User: The target is SirA, the sporulation inhibitor of replication protein from Bacillales.

Target sequence: MRTYTLYLIEDEFAFHYFGRERMFYQLFKEYECSIGNLRTILEMQINYITKPIPKLRLQQLIHQKLNKNKDFHIEEGVYYIKKGSSGSWARLEVNDRFLKLDSKGSYDAETEFFEVLRKCESSFLAVDLDHHKYGWLKPIKERKSV

Starting binder sequence: SLEEKLDELYYRSFYLEFAMGKLFKLLEKVADGDVDAEEEAEAWYAVVEYSYEQFQEAMAEVLEELEDEEDEDEDE

The predicted pose of the binder on its target:
């Protein structure tokens, strides 16, 4: 099972610091393990370098691209793609400042969500803390991964 | 590596610069009588303090790496 947290990085930070994405990952990692006053400080830094999720625009794109997909459904405000042929599934939860994407099986279900997200914004950074991976959803020339 | 430590220093200096800029703008508002800016300025002061500590730690790591590298060159 894979879990991604997706942040929308402010354009200034995403473009000017291309190739140095490790620092974004380390901030999000520090935040995950933080409590108390430190957590508040890190949250302020995260809010400074990220943008709110454009919920209405994203919802419109999801409906536009996925409503005719037989594998797609909405349950209690959460988006699902469930591939009967491969047995894989993906779940997308839209929050104010981040997206949560859970998936299992092959990558085909989660890739359908990623395709929609790439069309919504250019600077989504996907973070997989469990596997120590991160990367831009939209290809950026000379991207690097840790 | 030195490259990784320079990278860290660069990012910590950037976060510090932005936090200081935000704090200074809030302090200007406070000086102009904006009472609502006082609480926000106090919160951003804490962000500046943290950012400065992280910058100092990153700088120390770079300087230590440079000293180690210089010693190795002199021994050769």
């Amino acid at each position: 099972m894979r879990t991604y947290t997706l942040y929308l990085i402010e354009d200034e930070f995403a473009f000017h610091y291309f190739g140095r994405e490790r620092m974004f990952y380390q901030l999000f990692k520090e935040y995950e393990c933080s409590i108390g006053n430190l957590r508040t400080i890190l949250e302020m830094q995260i809010n400074y370098i990220t943008k709110p999720i454009p919920k209405l625009r994203l919802q419109q794109l999801i409906h536009q691209k996925l409503n005719k997909n037989k594998d797609f459904h909405i349950e209690e405000g959460v988006y699902y793609i469930k591939k009967g042929s491969s047995g894989s599934w993906a779940r997308l939860e839209v929050n104010d400042r981040f997206l949560k994407l859970d998936s299992k099986g092959s990558y085909d279900a989660e890739t359908e969500f990623f395709e929609v997200l790439r069309k919504c914004e250019s600077s989504f950074l996907a973070v997989d803390l469990d596997h120590h991976k991160y990367g831009w959803l939209k290809p950026i020339k000379e991207r690097k991964s840790v | 590596s030195l490259e990784e430590k320079l990278d860290e220093l660069y990012y910590r200096s950037f976060y510090l610069e932005f936090a200081m800029g935000k704090l200074f703008k809030l302090l200007e508002k406070v000086a102009d009588g904006d009472v609502d800016a006082e609480e926000e300025a106090e919160a951003w002061y804490a962000v500046v303090e943290y950012s400065y500590e992280q910058f100092q730690e990153a700088m120390a790591e770079v300087l230590e790496e440079l000293e180690d590298e210089e010693d190795e060159d002199e021994d050769e």

Advisor: All structures and outcomes here are predictions from a structural model, likely but not verified by measurement.

User: Binder A43 rests against target M44. Does swapping A to W at position 43 loosen the hold of the starting design, our reference?

Advisor: Yes, the predicted hold is reduced, and the model cannot place the mutant reliably. Tryptophan is probably too bulky for this spot.

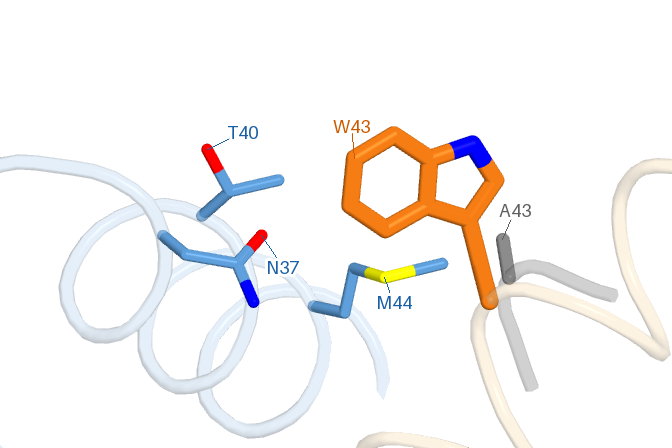
A to W at binder position 43 near target N37, T40 and M44, with the old side chain gray, the new one orange and target residues blue. Each close-up shows one of several predicted models, with close polar atoms joined by dashes; the description keeps to bonds found in a majority of the models.

User: Binder R12 forms a salt bridge with target E30. Can a mutant with R to I at position 12 out-bind the reference?

Advisor: No, it is predicted to fall short, and its placement is uncertain. Isoleucine cannot pair with a carboxylate, so the lost bridge is the likely cause.

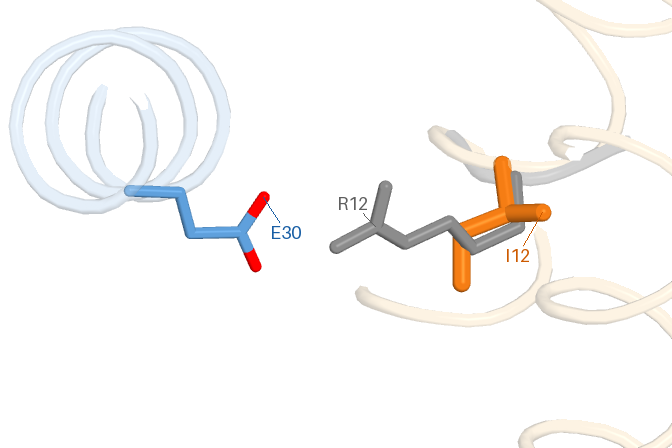
R to I at position 12, overlaid on the reference pose, with target E30.

User: Binder Y11 lies against target R20 and M23. Is Y to A at position 11 beneficial for binding?

Advisor: No, it is predicted to be inconsequential. Alanine still touches M23 and makes a backbone hydrogen bond to target Y17, while binder F14 reaches target H16. These gains may offset the missing ring.

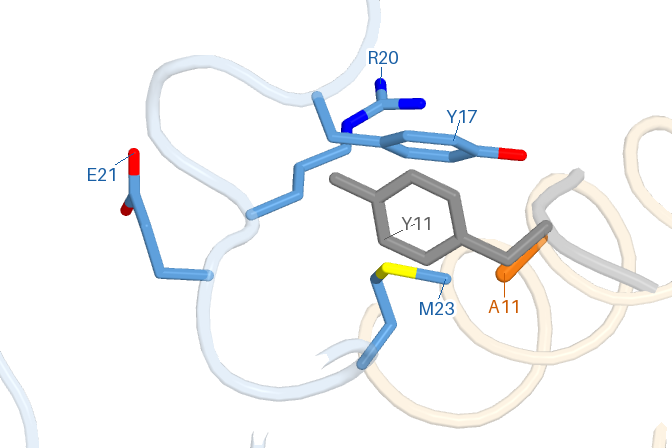
Y to A at position 11, with target Y17, R20, E21 and M23.

User: Binder G21 has no lasting contact with the target. Would G to N at position 21 make a stronger or weaker candidate?

Advisor: Stronger, the model suggests, so this becomes the reference. Asparagine makes no lasting contact either, but binder F18 gains packing against target Y17 and M23, and binder D7 pairs with target R22. Replacing a flexible glycine may steady the first helix.

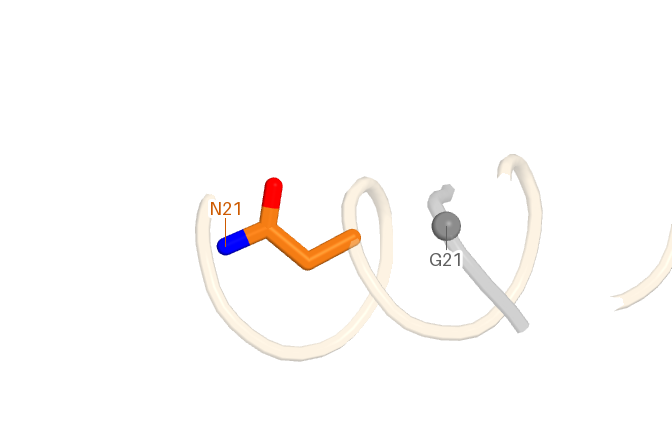
G to N at position 21, with no target residue near enough to show.

User: Given that salt bridge from binder D7 to target R22, does D to Y at position 7 weaken the hold?

Advisor: Yes, the modelled hold is reduced. In this setting tyrosine finds no steady partner, so the bridge appears to be lost with little in return.

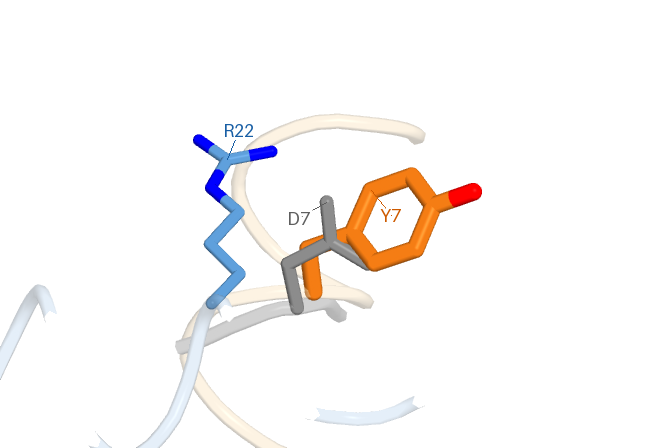
D to Y at position 7, with target R22.

User: Binder E17 only grazes target Y17. Can E to Y at position 17 out-bind the reference?

Advisor: No, the prediction is a tie, and the reference stays. The new ring makes no lasting contact, so little seems gained or lost.

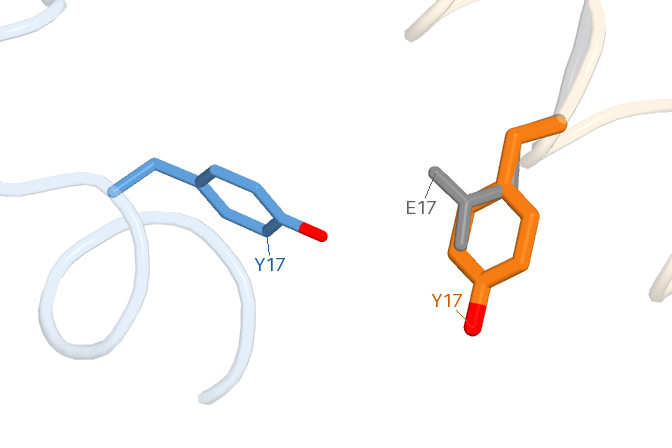
E to Y at binder position 17, with target Y17.

User: Binder V47, on the second helix, nestles against target I41, M44 and Q45. Is V to I at position 47 beneficial?

Advisor: No, it is predicted to be severely detrimental. Isoleucine keeps I41 and M44 but loses Q45, as does the hydrogen bond from binder S51. The site seems too snug for even one extra carbon.

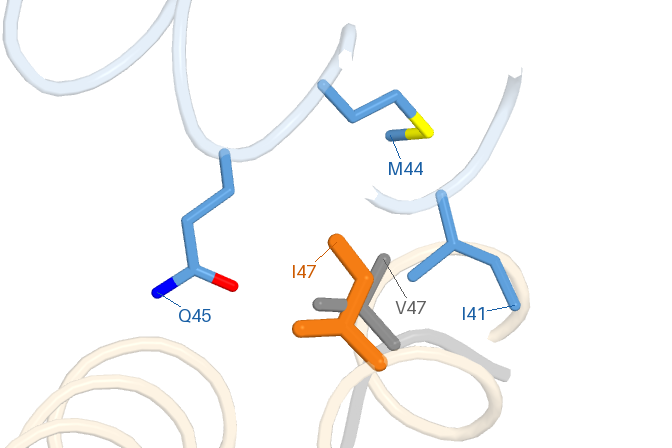
V to I at position 47, with target I41, M44 and Q45.

User: Binder Y50 hydrogen-bonds to target E30 and leans on L38 and I41. Would Y to N at position 50 be stronger or weaker?

Advisor: Weaker, by prediction. Asparagine retains only I41, and binder Y15 and F18 lose contacts with target M23 and Y48, respectively. The small amide probably covers this hydrophobic patch poorly.

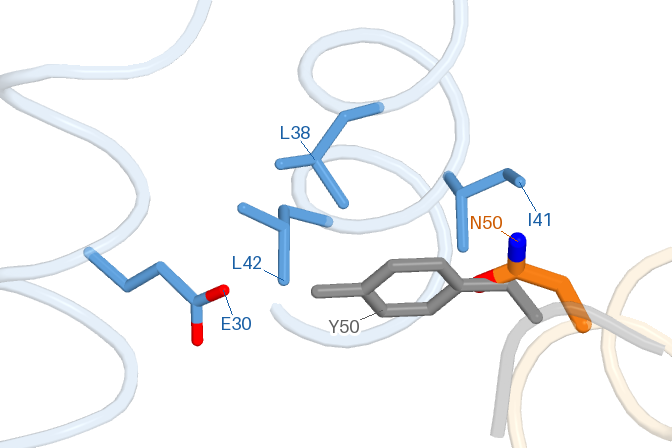
Y to N at position 50, with target E30, L38, I41 and L42.

User: Back at binder D7, which pairs with target R22, does D to R at position 7 reduce the hold?

Advisor: Yes, the computed hold is reduced. Two positive charges now sit close together, likely turning attraction into repulsion.

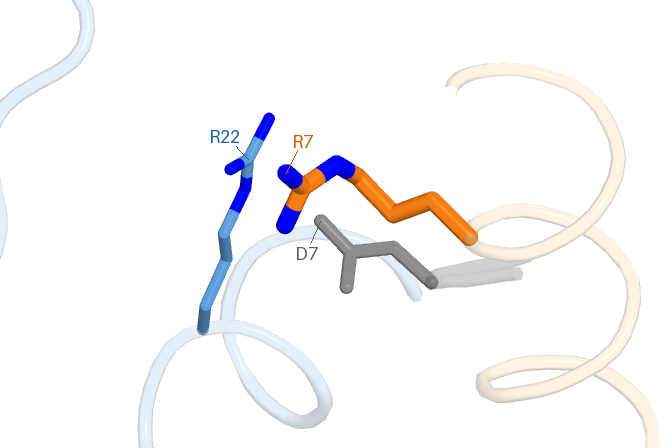
D to R at position 7, with target R22.

User: Binder D7 pairs with target R22, binder Y10 has no steady partner, and binder Y15 touches target M23 and L27, hydrogen-bonding to the M23 backbone. Can D to Y at position 7, Y to E at position 10 and Y to Q at position 15 together out-bind the reference?

Advisor: Yes, they are predicted to, and this mutant becomes the reference. Y7 lies along target R22, M23 and Q26, hydrogen-bonding to Q26. E10 forms a salt bridge with target R20, and Q15 hydrogen-bonds to target Q45. Binder Y11 shifts onto target L27 and E30. No single swap can take the credit, but since Y7 alone was unfavorable, its effect seems to depend on its neighbors.

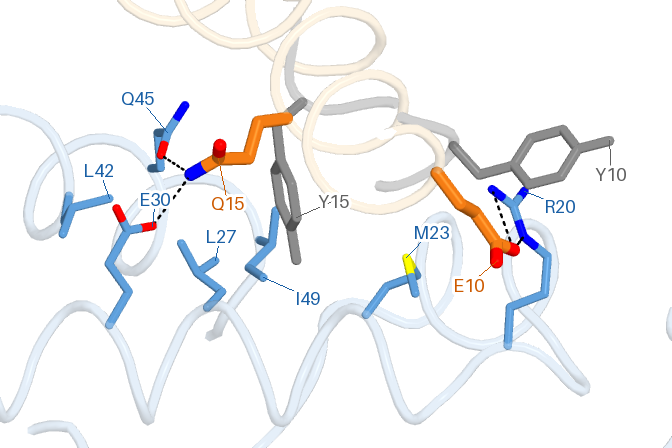
Y to Q at position 15 and Y to E at position 10, with target R20, M23, L27, E30, L42, Q45 and I49.

User: Binder Q15 both touches and hydrogen-bonds to target Q45. Is Q to S at position 15 beneficial?

Advisor: No, the model finds it detrimental. Serine hardly reaches Q45, and binder Y7 leaves target M23 and Q26. Being polar is apparently insufficient without glutamine's length.

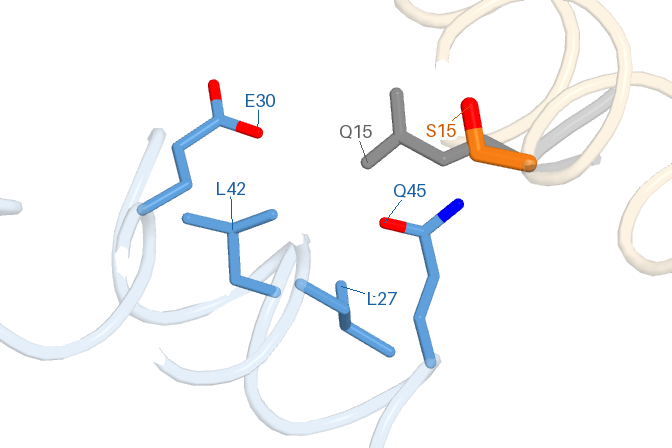
Q to S at position 15, with target L27, E30, L42 and Q45.

User: Binder V47 still sits against target I41, M44 and Q45. Would V to F at position 47 be stronger or weaker?

Advisor: Much weaker, the prediction says. Phenylalanine keeps I41 and Q45 but loses M44, and binder Y7 again lets go of target M23 and Q26. As with isoleucine, extra bulk probably disturbs how the binder sits.

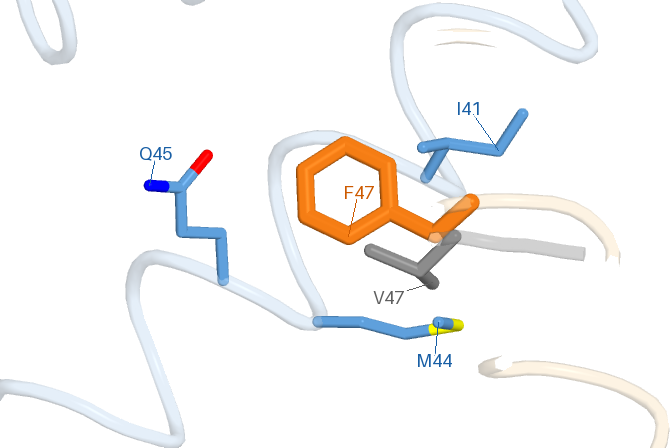
V to F at position 47, with target I41, M44 and Q45.

User: Binder Y11 touches target Q26, L27 and E30, hydrogen-bonding to E30. Does Y to W at position 11 loosen the hold?

Advisor: Yes, the predicted hold is greatly reduced. Tryptophan adds target M23 but loses the hydrogen bond, and binder Y7 loses target M23 and Q26. Since alanine was tolerated in the starting design, crowding may matter more than the missing hydroxyl.

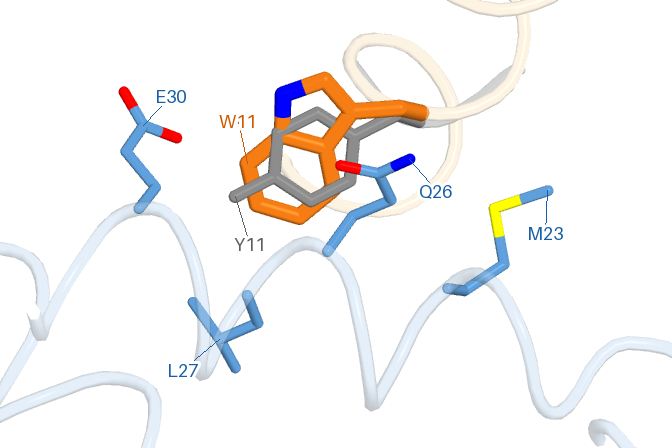
Y to W at position 11, with target M23, Q26, L27 and E30.

User: Binder Y7 contacts target R22, M23 and Q26; binder F14 covers target Y17, M23, F24 and L27; and binder Q15 bonds to target Q45. Can Y to D at position 7, F to L at position 14 and Q to R at position 15 together out-bind the reference?

Advisor: No, the mutant is expected to fall short. D7 and R15 form salt bridges with target R22 and E30, respectively, but L14 misses target F24 and L27, and binder E10 loses its bridge to target R20. Thinner hydrophobic packing may outweigh the new charge pairs, though the swaps cannot be judged separately.

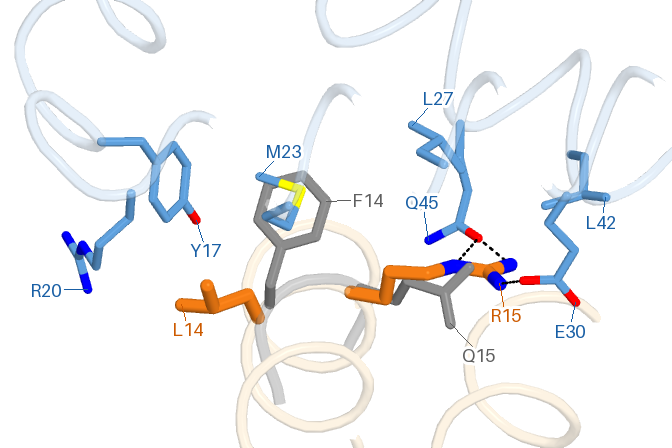
Q to R at position 15 and F to L at position 14, with target Y17, R20, M23, L27, E30, L42 and Q45.

User: Binder K25 forms a salt bridge with target E12. Is K to H at position 25 beneficial?

Advisor: No, it is inconsequential in the model, so lysine stays. Histidine makes no steady contact, suggesting that this bridge contributes little.

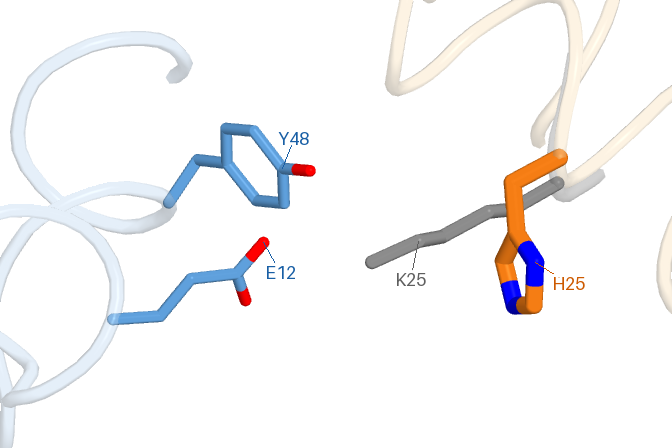
K to H at position 25, with target E12 and Y48.

User: Binder F18 rests on target Q45, Y48 and I49. Would F to I at position 18 be stronger or weaker?

Advisor: Stronger, by prediction, making this the reference. Isoleucine keeps Q45 and I49 and trades Y48 for target F13 and Y17. Binder Q15 adds a backbone hydrogen bond to Q45, and binder K25 bonds to Y48. The compact, branched side chain probably fits this hydrophobic hollow better.

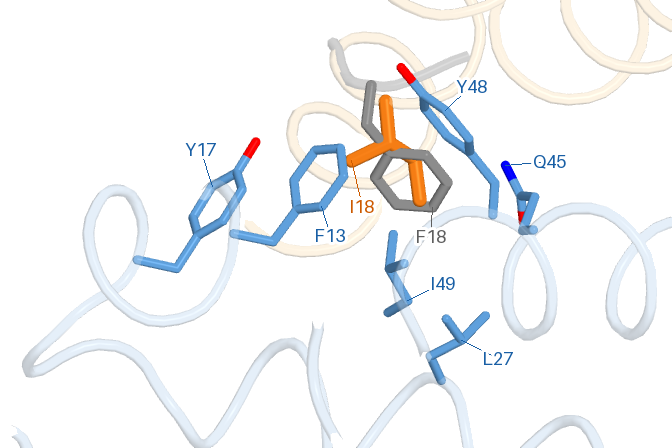
F to I at position 18, with target F13, Y17, L27, Q45, Y48 and I49.

User: Binder Y7 now just brushes target R22 and Q26, binder F14 covers target Y17, M23, F24 and L27, and binder K22 touches target Y48. Do Y to W at position 7, F to M at position 14 and K to Y at position 22 together reduce the hold?

Advisor: Yes, the computed hold drops sharply. W7 lies against target R22, M23 and Q26, and Y22 keeps target Y48, but binder N21 loses a hydrogen bond to Y48. Like leucine, M14 misses target F24 and L27, which casts suspicion on that swap without isolating it.

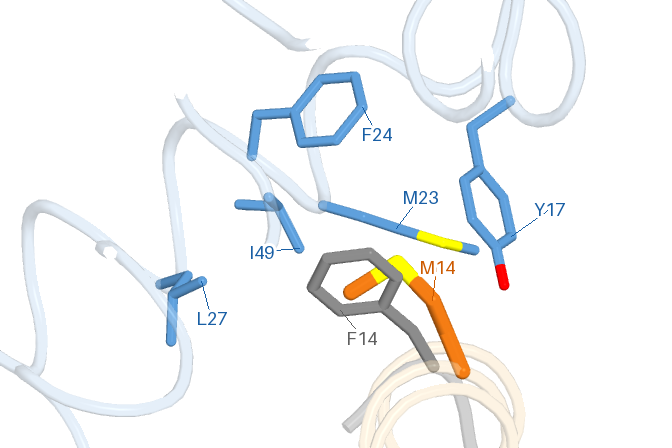
F to M at position 14, with target Y17, M23, F24, L27 and I49.

User: Binder I18 touches target F13, Y17, Q45 and I49; binder K22 touches target Y48; and binder Y50 touches target L38 and I41. Can I to L at position 18, K to R at position 22 and Y to H at position 50 together out-bind the reference?

Advisor: No, they tie in the prediction, and the reference stays. L18 gives up only Q45, R22 keeps Y48, and H50 keeps I41 alone. Binder S51 loses its hydrogen bond to target Q45. The contacts do not explain why these losses cost so little.

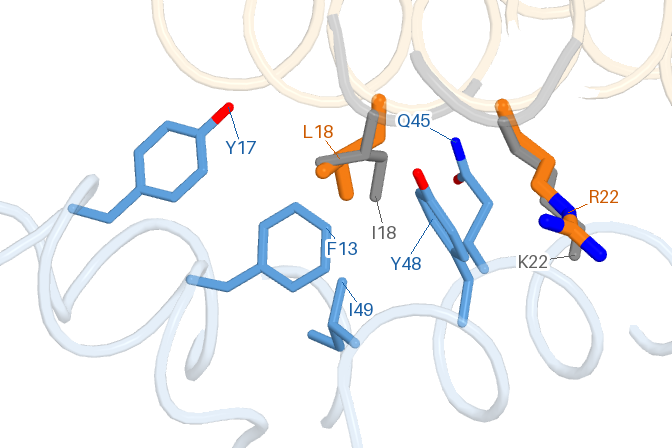
I to L at position 18 and K to R at position 22, with target F13, Y17, Q45, Y48 and I49.

User: Which design is best overall?

Advisor: The one carrying Y7, E10, Q15, I18 and N21. It is predicted to bind far better than the start, with a confidently modelled interface.

Final binder sequence: SLEEKLYELEYRSFQLEIAMNKLFKLLEKVADGDVDAEEEAEAWYAVVEYSYEQFQEAMAEVLEELEDEEDEDEDE

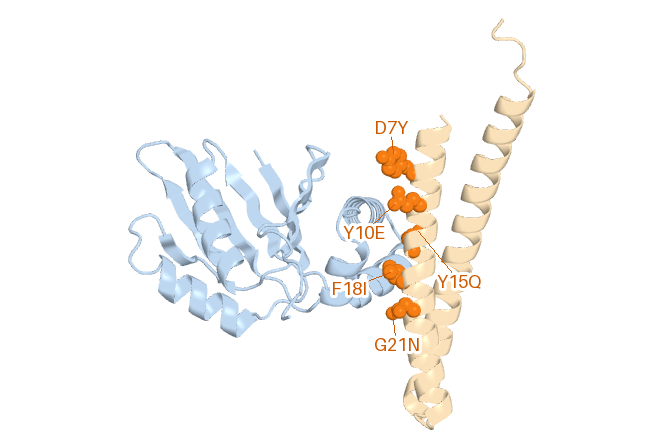
The final complex, with the target pale blue, the binder pale orange and the changed side chains as orange spheres.

User: What does this target want from a binder?

Advisor: The predictions favor a closely fitted hydrophobic core. On the binder's first helix, that means phenylalanine at 14 over target Y17, M23, F24 and L27, and a branched aliphatic residue at 18 against target F13 and I49. On the second, it means valine at 47 against target I41 and M44, flanked by W44 and a ring at 50.

Around that core, they favor binder R12 and Y11 facing target E30, binder Q15 reaching target Q45, and asparagine over glycine at 21, near target Y48. Binder E10 opposite target R20 belongs to a favorable combination, while positions 17 and 25 seem tolerant.

They disfavor extra bulk at binder positions 11, 43 and 47, short polar side chains at 15 and 50, losing the charge at 12, and a positive charge at 7 beside target R22.